Mutations in a minibinder designed against a Vibrio SDR family oxidoreductase

The starting design was a 93-residue minibinder that laid its first strand alongside a strand of its target, an SDR family oxidoreductase from Vibrio, and rested other side chains against the neighbouring helices.

Target sequence: GDPSAPDVLVNNWISSPMPSLIGDQPVSGFINDLSSMATTLFAFGQISAERLREEDKEGVIVNVISHDDFHDVSGLESANSMITGFTHSWAKELTPFGIRVGGVVPAIHNSDGKLNRCHWAQLQDELTRTTEYIVSNDYFSGRVVAAEV

Starting binder sequence: EKIYKPIGALFGFQDADDDDDPKIIFGTFVYDLDKDIVTITDNKGKKSKYKVKRKRRKDIVVELNAKDEDGDDKLTLAIAIMPDEDDEIEVDD

A model of the two together, with the target as the first chain:
Amino acid sequence: GDPSAPDVLVNNWISSPMPSLIGDQPVSGFINDLSSMATTLFAFGQISAERLREEDKEGVIVNVISHDDFHDVSGLESANSMITGFTHSWAKELTPFGIRVGGVVPAIHNSDGKLNRCHWAQLQDELTRTTEYIVSNDYFSGRVVAAEV
Amino acid sequence: EKIYKPIGALFGFQDADDDDDPKIIFGTFVYDLDKDIVTITDNKGKKSKYKVKRKRRKDIVVELNAKDEDGDDKLTLAIAIMPDEDDEIEVDD
């Protein structure tokens, strides 16, 4: 038979950030980026929920942004907002089944609106630690935490 | 050489909050279609290799059930395939 559904599912977005509003980015580029992110995250969310529900298992889904190449703060904030919306909505839908949904996003530095490249390794460690925190805390659901370095 | 780099990944593991330490890995993913090996390179350059045991596809998602080379750790991984990248991945059933 098939192996048991996992208790923990990490829905990891690792592609490029959303484009800037002010730049010369064509609308078709924005549509492609938005569609790719939304479709991927939703498809993974569906599979995660289906696997747990099919076996009547409690569990946790953690939505994570781990991409390090954000060109500006607005691209990162847009991706964070999408993750936050999915996390809130899915948590409400899945709570009756004993399934928690949390989120982890990179913190935004306000010195120049851009992340420092030399902090990338530390950021990945913080994403891991924060994800492990969410997994270990049964009361955590419907919330998104910024990983700080 | 048939190497695929997914734009998103879904990890699954068992009993993460009991006695076992969870193995949550962020980094670069490559899937070697010829060898059926997923290699994850973390942000410190450490590579972890998992042999794919089963592949299933639903729409844009390819589910991979994999184990490390010793077979002790299980990795349930899903990758997203956009239409312009999908002609090289074969699946079970």

All structures and outcomes described here were computed, and none was measured in an experiment.

Binder Ile7, Ala9, Phe11 and Phe13 made backbone hydrogen bonds along the target stretch from Asp7 to Ser15. On one side, binder Leu10, Val61, Ala78 and Ala80 met the target helix bearing Thr40, Phe44 and Ile47. On the other, binder Ile24, Phe26 and Asn43 met the helix bearing Ala121, Gln124, Leu127 and Thr131. Each mutant was built from, and compared with, the running best, initially the starting design. All mutations were in the binder.

The first mutant combined Leu10Tyr and Phe29Trp. Leu10, in the first strand, had touched target Leu9, Asn11 and Phe44, while Phe29, in the second, had touched target Ile14. The mutant was predicted to bind more loosely than the running best. It could not be placed reliably on the target. Both side chains had grown and may have crowded the interface, but their effects could not be separated here.

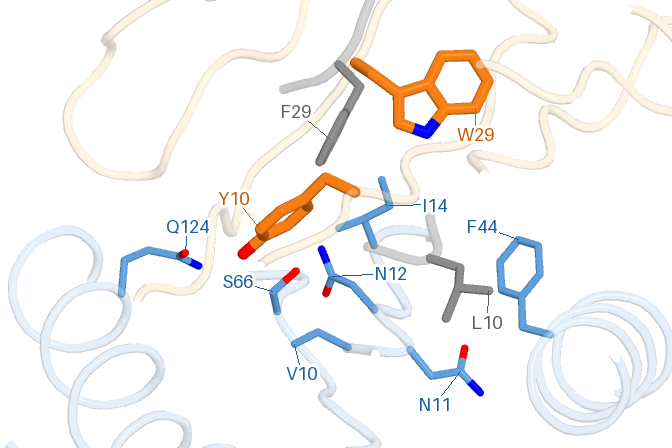
Leu10Tyr and Phe29Trp overlaid on the earlier pose near target Asn11, Ile14 and Phe44, with old side chains in gray, new ones in orange and target residues in blue. These views use one predicted model apiece and draw its polar contacts as dashes; some don't hold up in repeat predictions, and the text doesn't count them.

Gln14Phe was paired with Phe26Lys. Gln14, in the first strand, had touched target Pro6 and hydrogen-bonded to Lys57 and the backbone of Ser4 and Ala5. The loop residue Phe26 had lain against target Val10, Asn12, Val64, Leu127 and Thr128. Together the mutations hurt predicted binding, and no dependable pose emerged. Either the loss of glutamine's hydrogen bonds or the arrival of a charge in a largely nonpolar site could have been responsible.

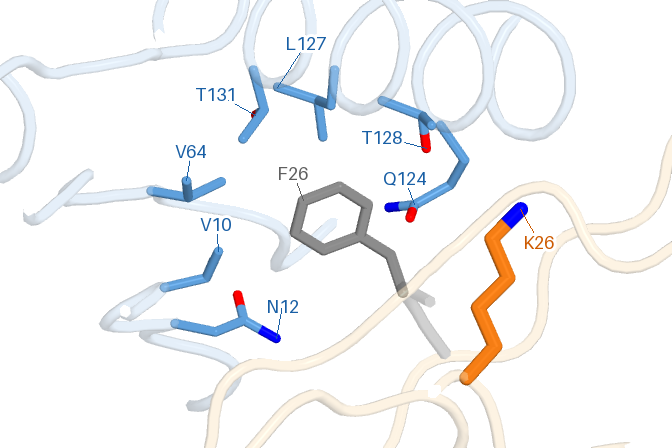
Phe26Lys overlaid on the earlier pose among target Val10, Asn12, Val64, Leu127 and Thr128.

Val61Phe altered a fifth-strand residue that had rested on target Ala43, Phe44 and Ile47. Given this mutation, binding was expected to diminish. The binder's position became uncertain, perhaps because a rigid ring could not fit where the short valine had met the helix.

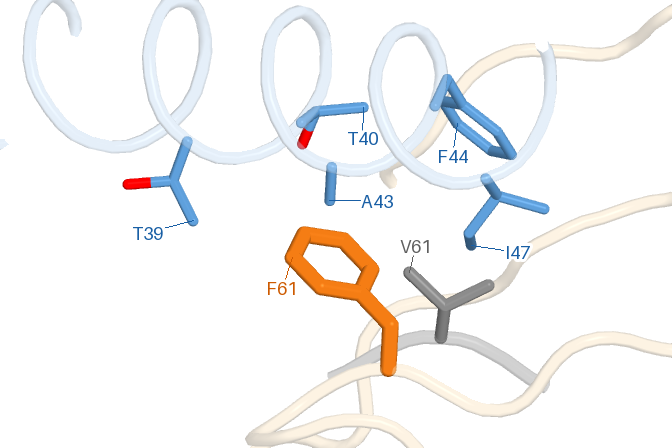
Val61Phe beside target Ala43, Phe44 and Ile47.

Pro6Ser changed a loop residue just before the first strand that had only grazed target Ile14. The computed verdict was detrimental, and the mutant had no well-defined placement. So faint a contact hardly explained this. Proline restricts the backbone, and may have helped hold the adjoining strand in shape.

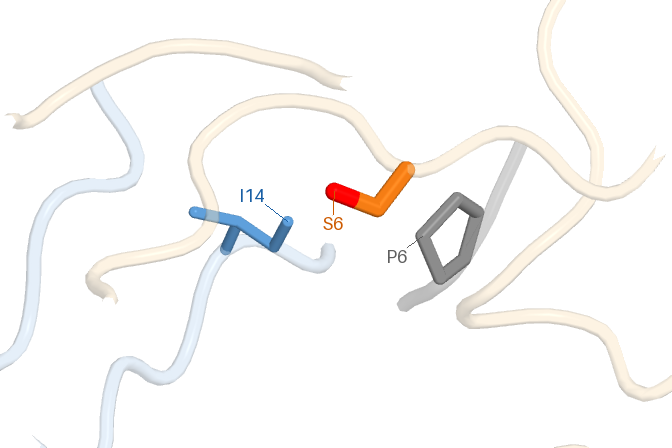
Pro6Ser overlaid on the earlier pose next to target Ile14.

Thr76Asn replaced a sixth-strand residue in marginal contact with target Pro6. This mutant was predicted to bind much like the running best. Asn76 made no consistent contact with the target, and binder Ile24 lost its contact with target Thr131. Both contacts appeared dispensable, and the starting design was kept.

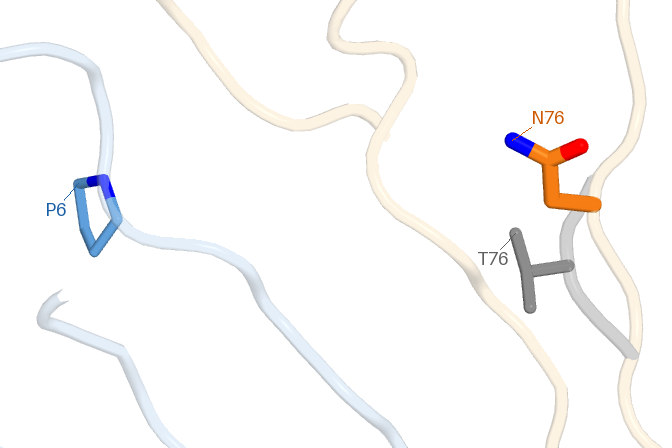
Thr76Asn near target Pro6.

Thr28Lys and Asp42Asn, in the second and third strands, were introduced together. Neither original residue had touched the target consistently. The pair helped predicted binding and was carried forward. Lys28 reached target Asp68, and Asn42 brushed target Gln124. Adding a positive charge and removing a negative one plausibly suited a region bearing target Asp68, Asp69 and Asp125, although no salt bridge was seen and neither mutation was tested alone.

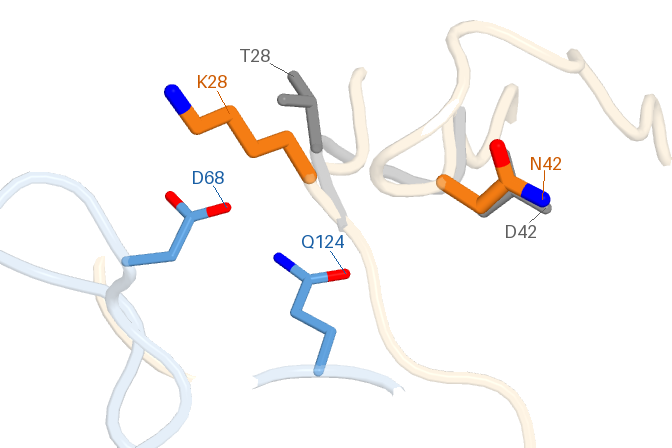
Thr28Lys and Asp42Asn with target Asp68 and Gln124.

Ala78Leu enlarged a sixth-strand residue that had sat against target Phe44. With this mutation, expected binding was essentially unaltered. Leu78 kept the Phe44 contact and also reached target Ile47. The site evidently had room for a larger aliphatic group but gained little from it, and Ala78 was retained.

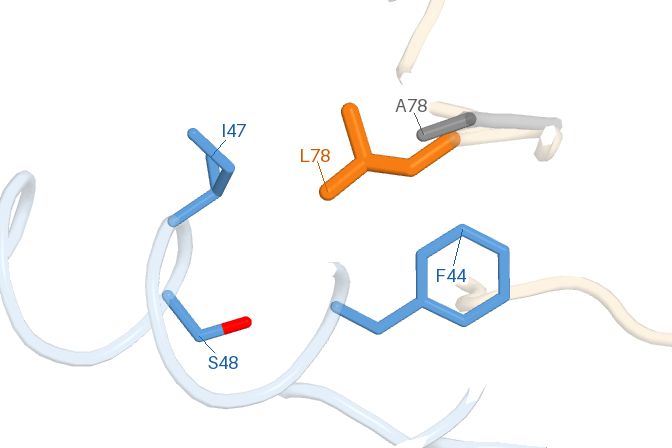
Ala78Leu facing target Phe44, Ile47 and Ser48.

Lys58Arg exchanged a fourth-strand lysine that had formed a salt bridge with target Glu50. The prediction judged it beneficial, and the mutant became the running best. Arg58 lay against target Ile47 and did not keep the salt bridge. Binder Leu10 and Glu63 also gained contact with Ile47 as Val61 lost it, and the backbone of binder Asn43 gained a hydrogen bond to target Gln124. Arginine's broad, flat end may have covered the helix better, though the benefit could also have come from the wider readjustment.

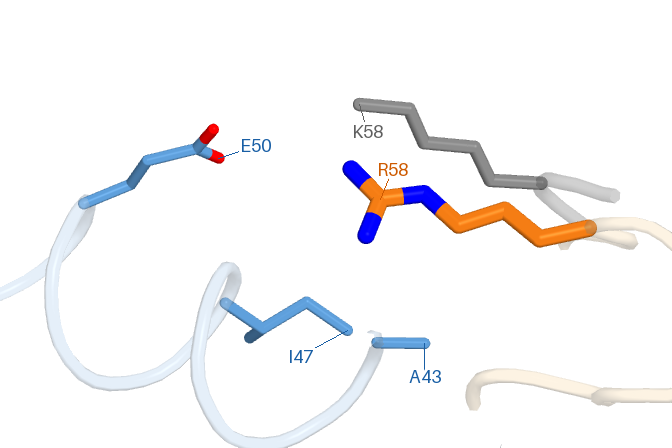
Lys58Arg near target Ala43, Ile47 and Glu50, with the earlier binder overlaid on the new pose.

Asn43Phe replaced a loop residue that had touched target Ala121 and Gln124 and hydrogen-bonded to the Ala121 backbone, Gln124 and Asp125. Looser binding was predicted. Phe43 kept its backbone bond to Gln124 and spread across target Ser66, Asp68, Trp120, Leu123 and Leu127. Binder Asn42 settled against Gln124 and binder Lys44 formed a salt bridge with Asp125, but Leu10 and Glu63 left target Ile47. The added surface apparently did not repay those losses and the missing hydrogen bonds of the amide.

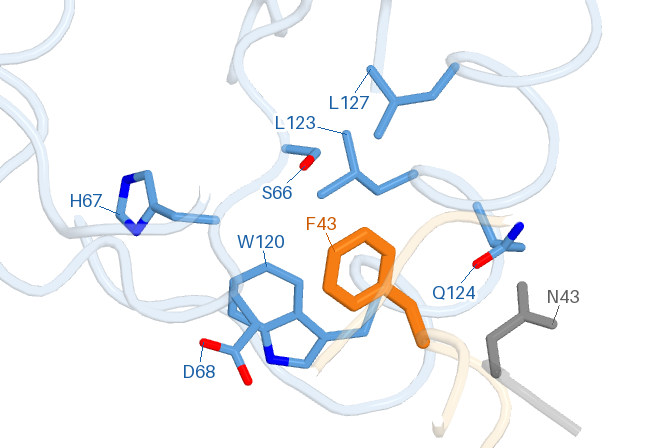
Asn43Phe among target Ser66, Asp68, Trp120, Leu123, Gln124 and Leu127.

Phe26Gln changed the loop residue that, in the running best, touched target Val10, Asn12, Val64, Ser66, Gln124, Leu127 and Thr128. It hurt predicted binding severely, leaving no trustworthy pose. A flexible polar amide probably could not replace a ring that filled the largely nonpolar space between the target's strands and helix.

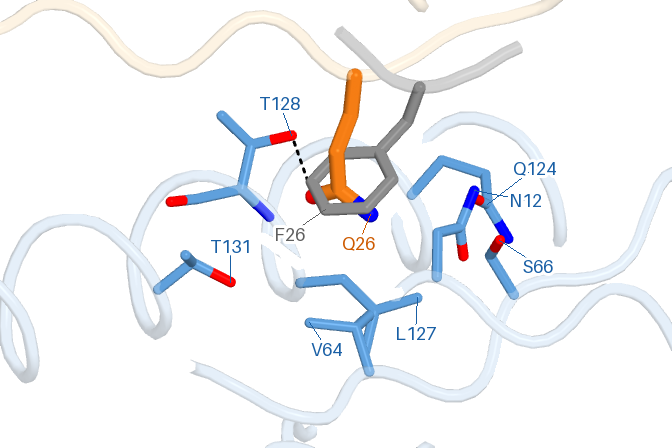
Phe26Gln among target Asn12, Val64, Gln124, Leu127 and Thr128.

Phe13Leu altered a first-strand residue that had touched target Val8 and made backbone hydrogen bonds with Asp7 and Val8. Binding was expected to be diminished. Leu13 preserved all of these interactions, so the contacts did not account for the result. The ring may have covered the target more fully or better supported the binder's own strand.

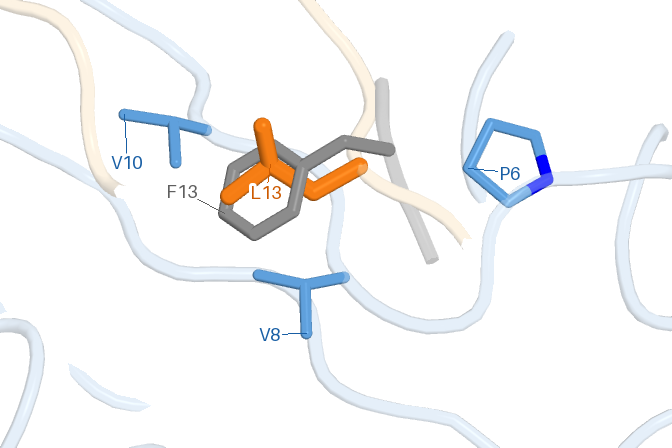
Phe13Leu beside target Pro6, Val8 and Val10.

Ile60Phe was combined with Ala80Gly. The loop residue Ile60 had no persistent target contact in the running best, while Ala80, in the sixth strand, touched target Thr40 and Phe44. The combination was computed to be detrimental. Phe60 reached target Thr39 and binder Met82 met target Ser36, but Gly80 only skimmed Phe44. Glycine may have left a gap and loosened the strand, although the new ring could equally have been at fault.

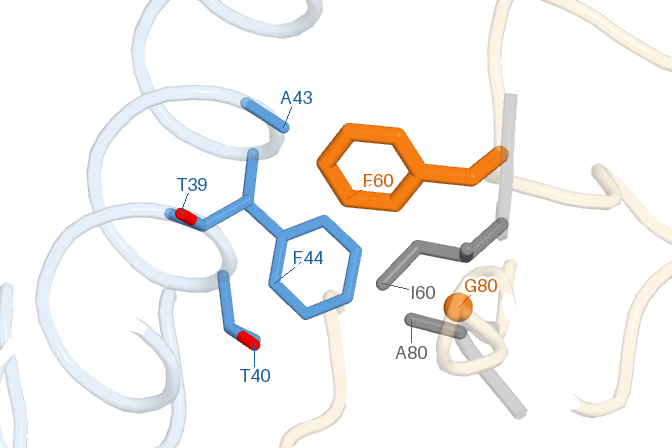
Ile60Phe and Ala80Gly near target Thr39, Thr40 and Phe44, with the earlier binder overlaid on the new pose.

Leu10Ile changed only the branching of a side chain that touched target Leu9, Asn11, Phe44 and Ile47. The mutant was predicted to bind more loosely. Ile10 kept the nonpolar partners but lost Asn11, and binder Val61 regained target Ile47. Along with the earlier mutant containing tyrosine here, this suggested a site sensitive to shape as well as hydrophobicity.

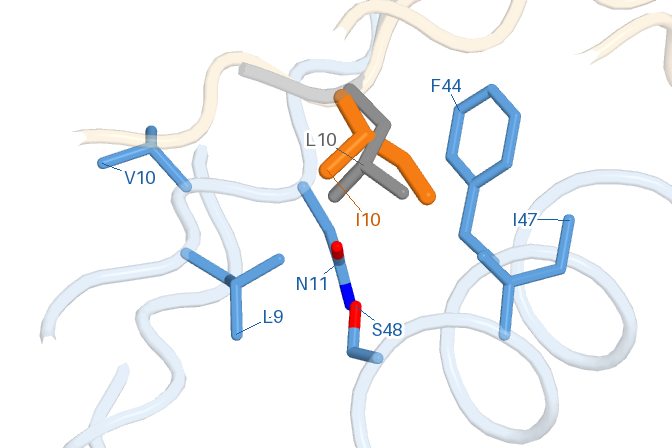
Leu10Ile among target Leu9, Asn11, Phe44 and Ile47.

Phe26Thr placed a short, hydroxyl-bearing residue where the ring had spanned target Val10, Val64, Leu127 and their neighbours. The harm to predicted binding was large. Thr26 offered only a hydrogen bond to target Thr128. Binder Ile7 lost its contact and backbone bond with target Ser15, and Val61 took over from Leu10 at target Ile47. Lysine, glutamine and threonine had all appeared here in poorer mutants, consistent with a need for nonpolar bulk that seated the whole binder.

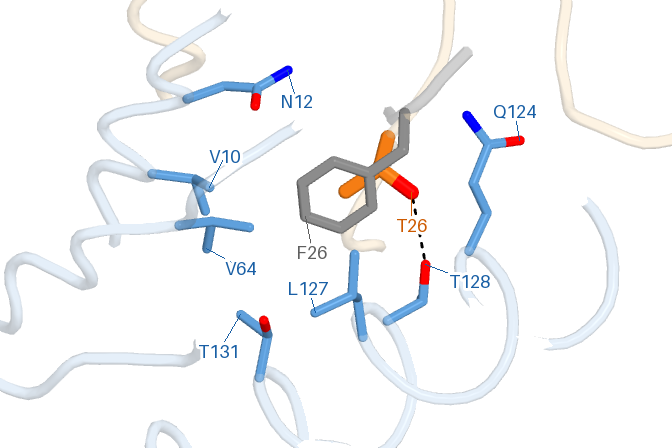
Phe26Thr among target Val10, Val64, Leu127 and Thr128.

Phe29Trp was then made alone, enlarging the second-strand ring that had touched target Ile14. Binding was expected to be greatly diminished, and no reliable pose was found. The larger indole probably did not fit beside Ile14. This mutation might therefore have sufficed to impair the first mutant, leaving the separate effect of Leu10Tyr unknown.

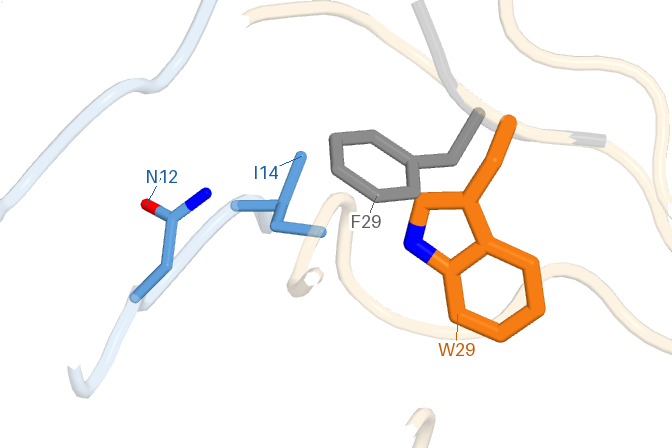
Phe29Trp overlaid on the earlier pose near target Asn12 and Ile14.

Phe11Gln replaced a first-strand residue whose only steady interaction in the running best was backbone hydrogen bonding with target Val10. The computed verdict was beneficial, and the mutation was kept. Gln11 preserved the backbone pairing, while binder Ile24 lost contact with target Thr131 and binder Ala80 with target Thr40. No new contact explained the gain. A polar residue may simply have suited a position where the ring contributed little packing.

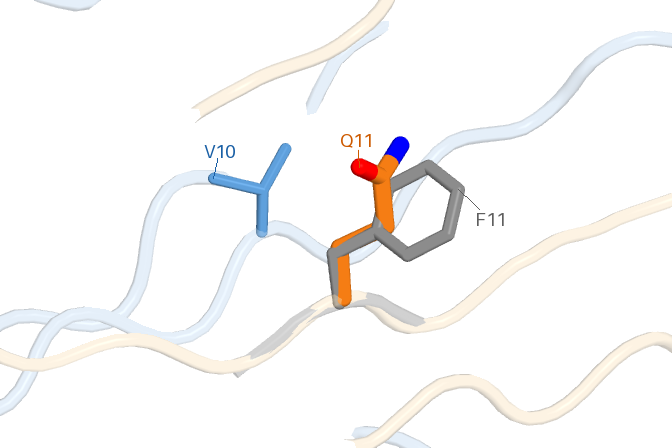
Phe11Gln opposite target Val10.

This last mutant, carrying Phe11Gln, Thr28Lys, Asp42Asn and Lys58Arg, was the best design overall. It was predicted to bind far better than the starting design, and its interface was modelled with confidence.

Final binder sequence: EKIYKPIGALQGFQDADDDDDPKIIFGKFVYDLDKDIVTITNNKGKKSKYKVKRKRRRDIVVELNAKDEDGDDKLTLAIAIMPDEDDEIEVDD

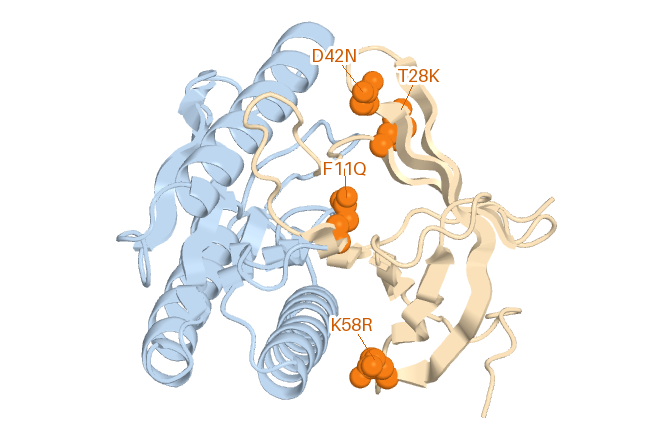
The final complex, with the target in pale blue, the binder in pale orange and side chains differing from the start as orange spheres.

For this target, the predictions favored backbone pairing through binder positions 7, 9, 11 and 13, flanked by closely fitted nonpolar side chains. Chief among these were Phe26 against target Val10, Val64 and Leu127, and Phe29 against target Ile14. Leucine was preferred to isoleucine at position 10 beside target Phe44, and phenylalanine to leucine at position 13 beside target Val8. Valine at 61 and proline at 6 were also worth preserving, whereas positions 76 and 78 tolerated the changes tried.

Among polar residues, the predictions favored asparagine at 43 for hydrogen bonding to the helix around target Gln124, arginine at 58 against target Ile47, and glutamine at 11. Lys28 and Asn42 were favored as a pair, although Lys28 had no steady target contact in the final model. The changes to avoid were polar residues at 26, a larger ring at 29, new rings at 43 or 61, and Phe60 combined with Gly80. Extra bulk and extra contacts did not by themselves improve predicted binding.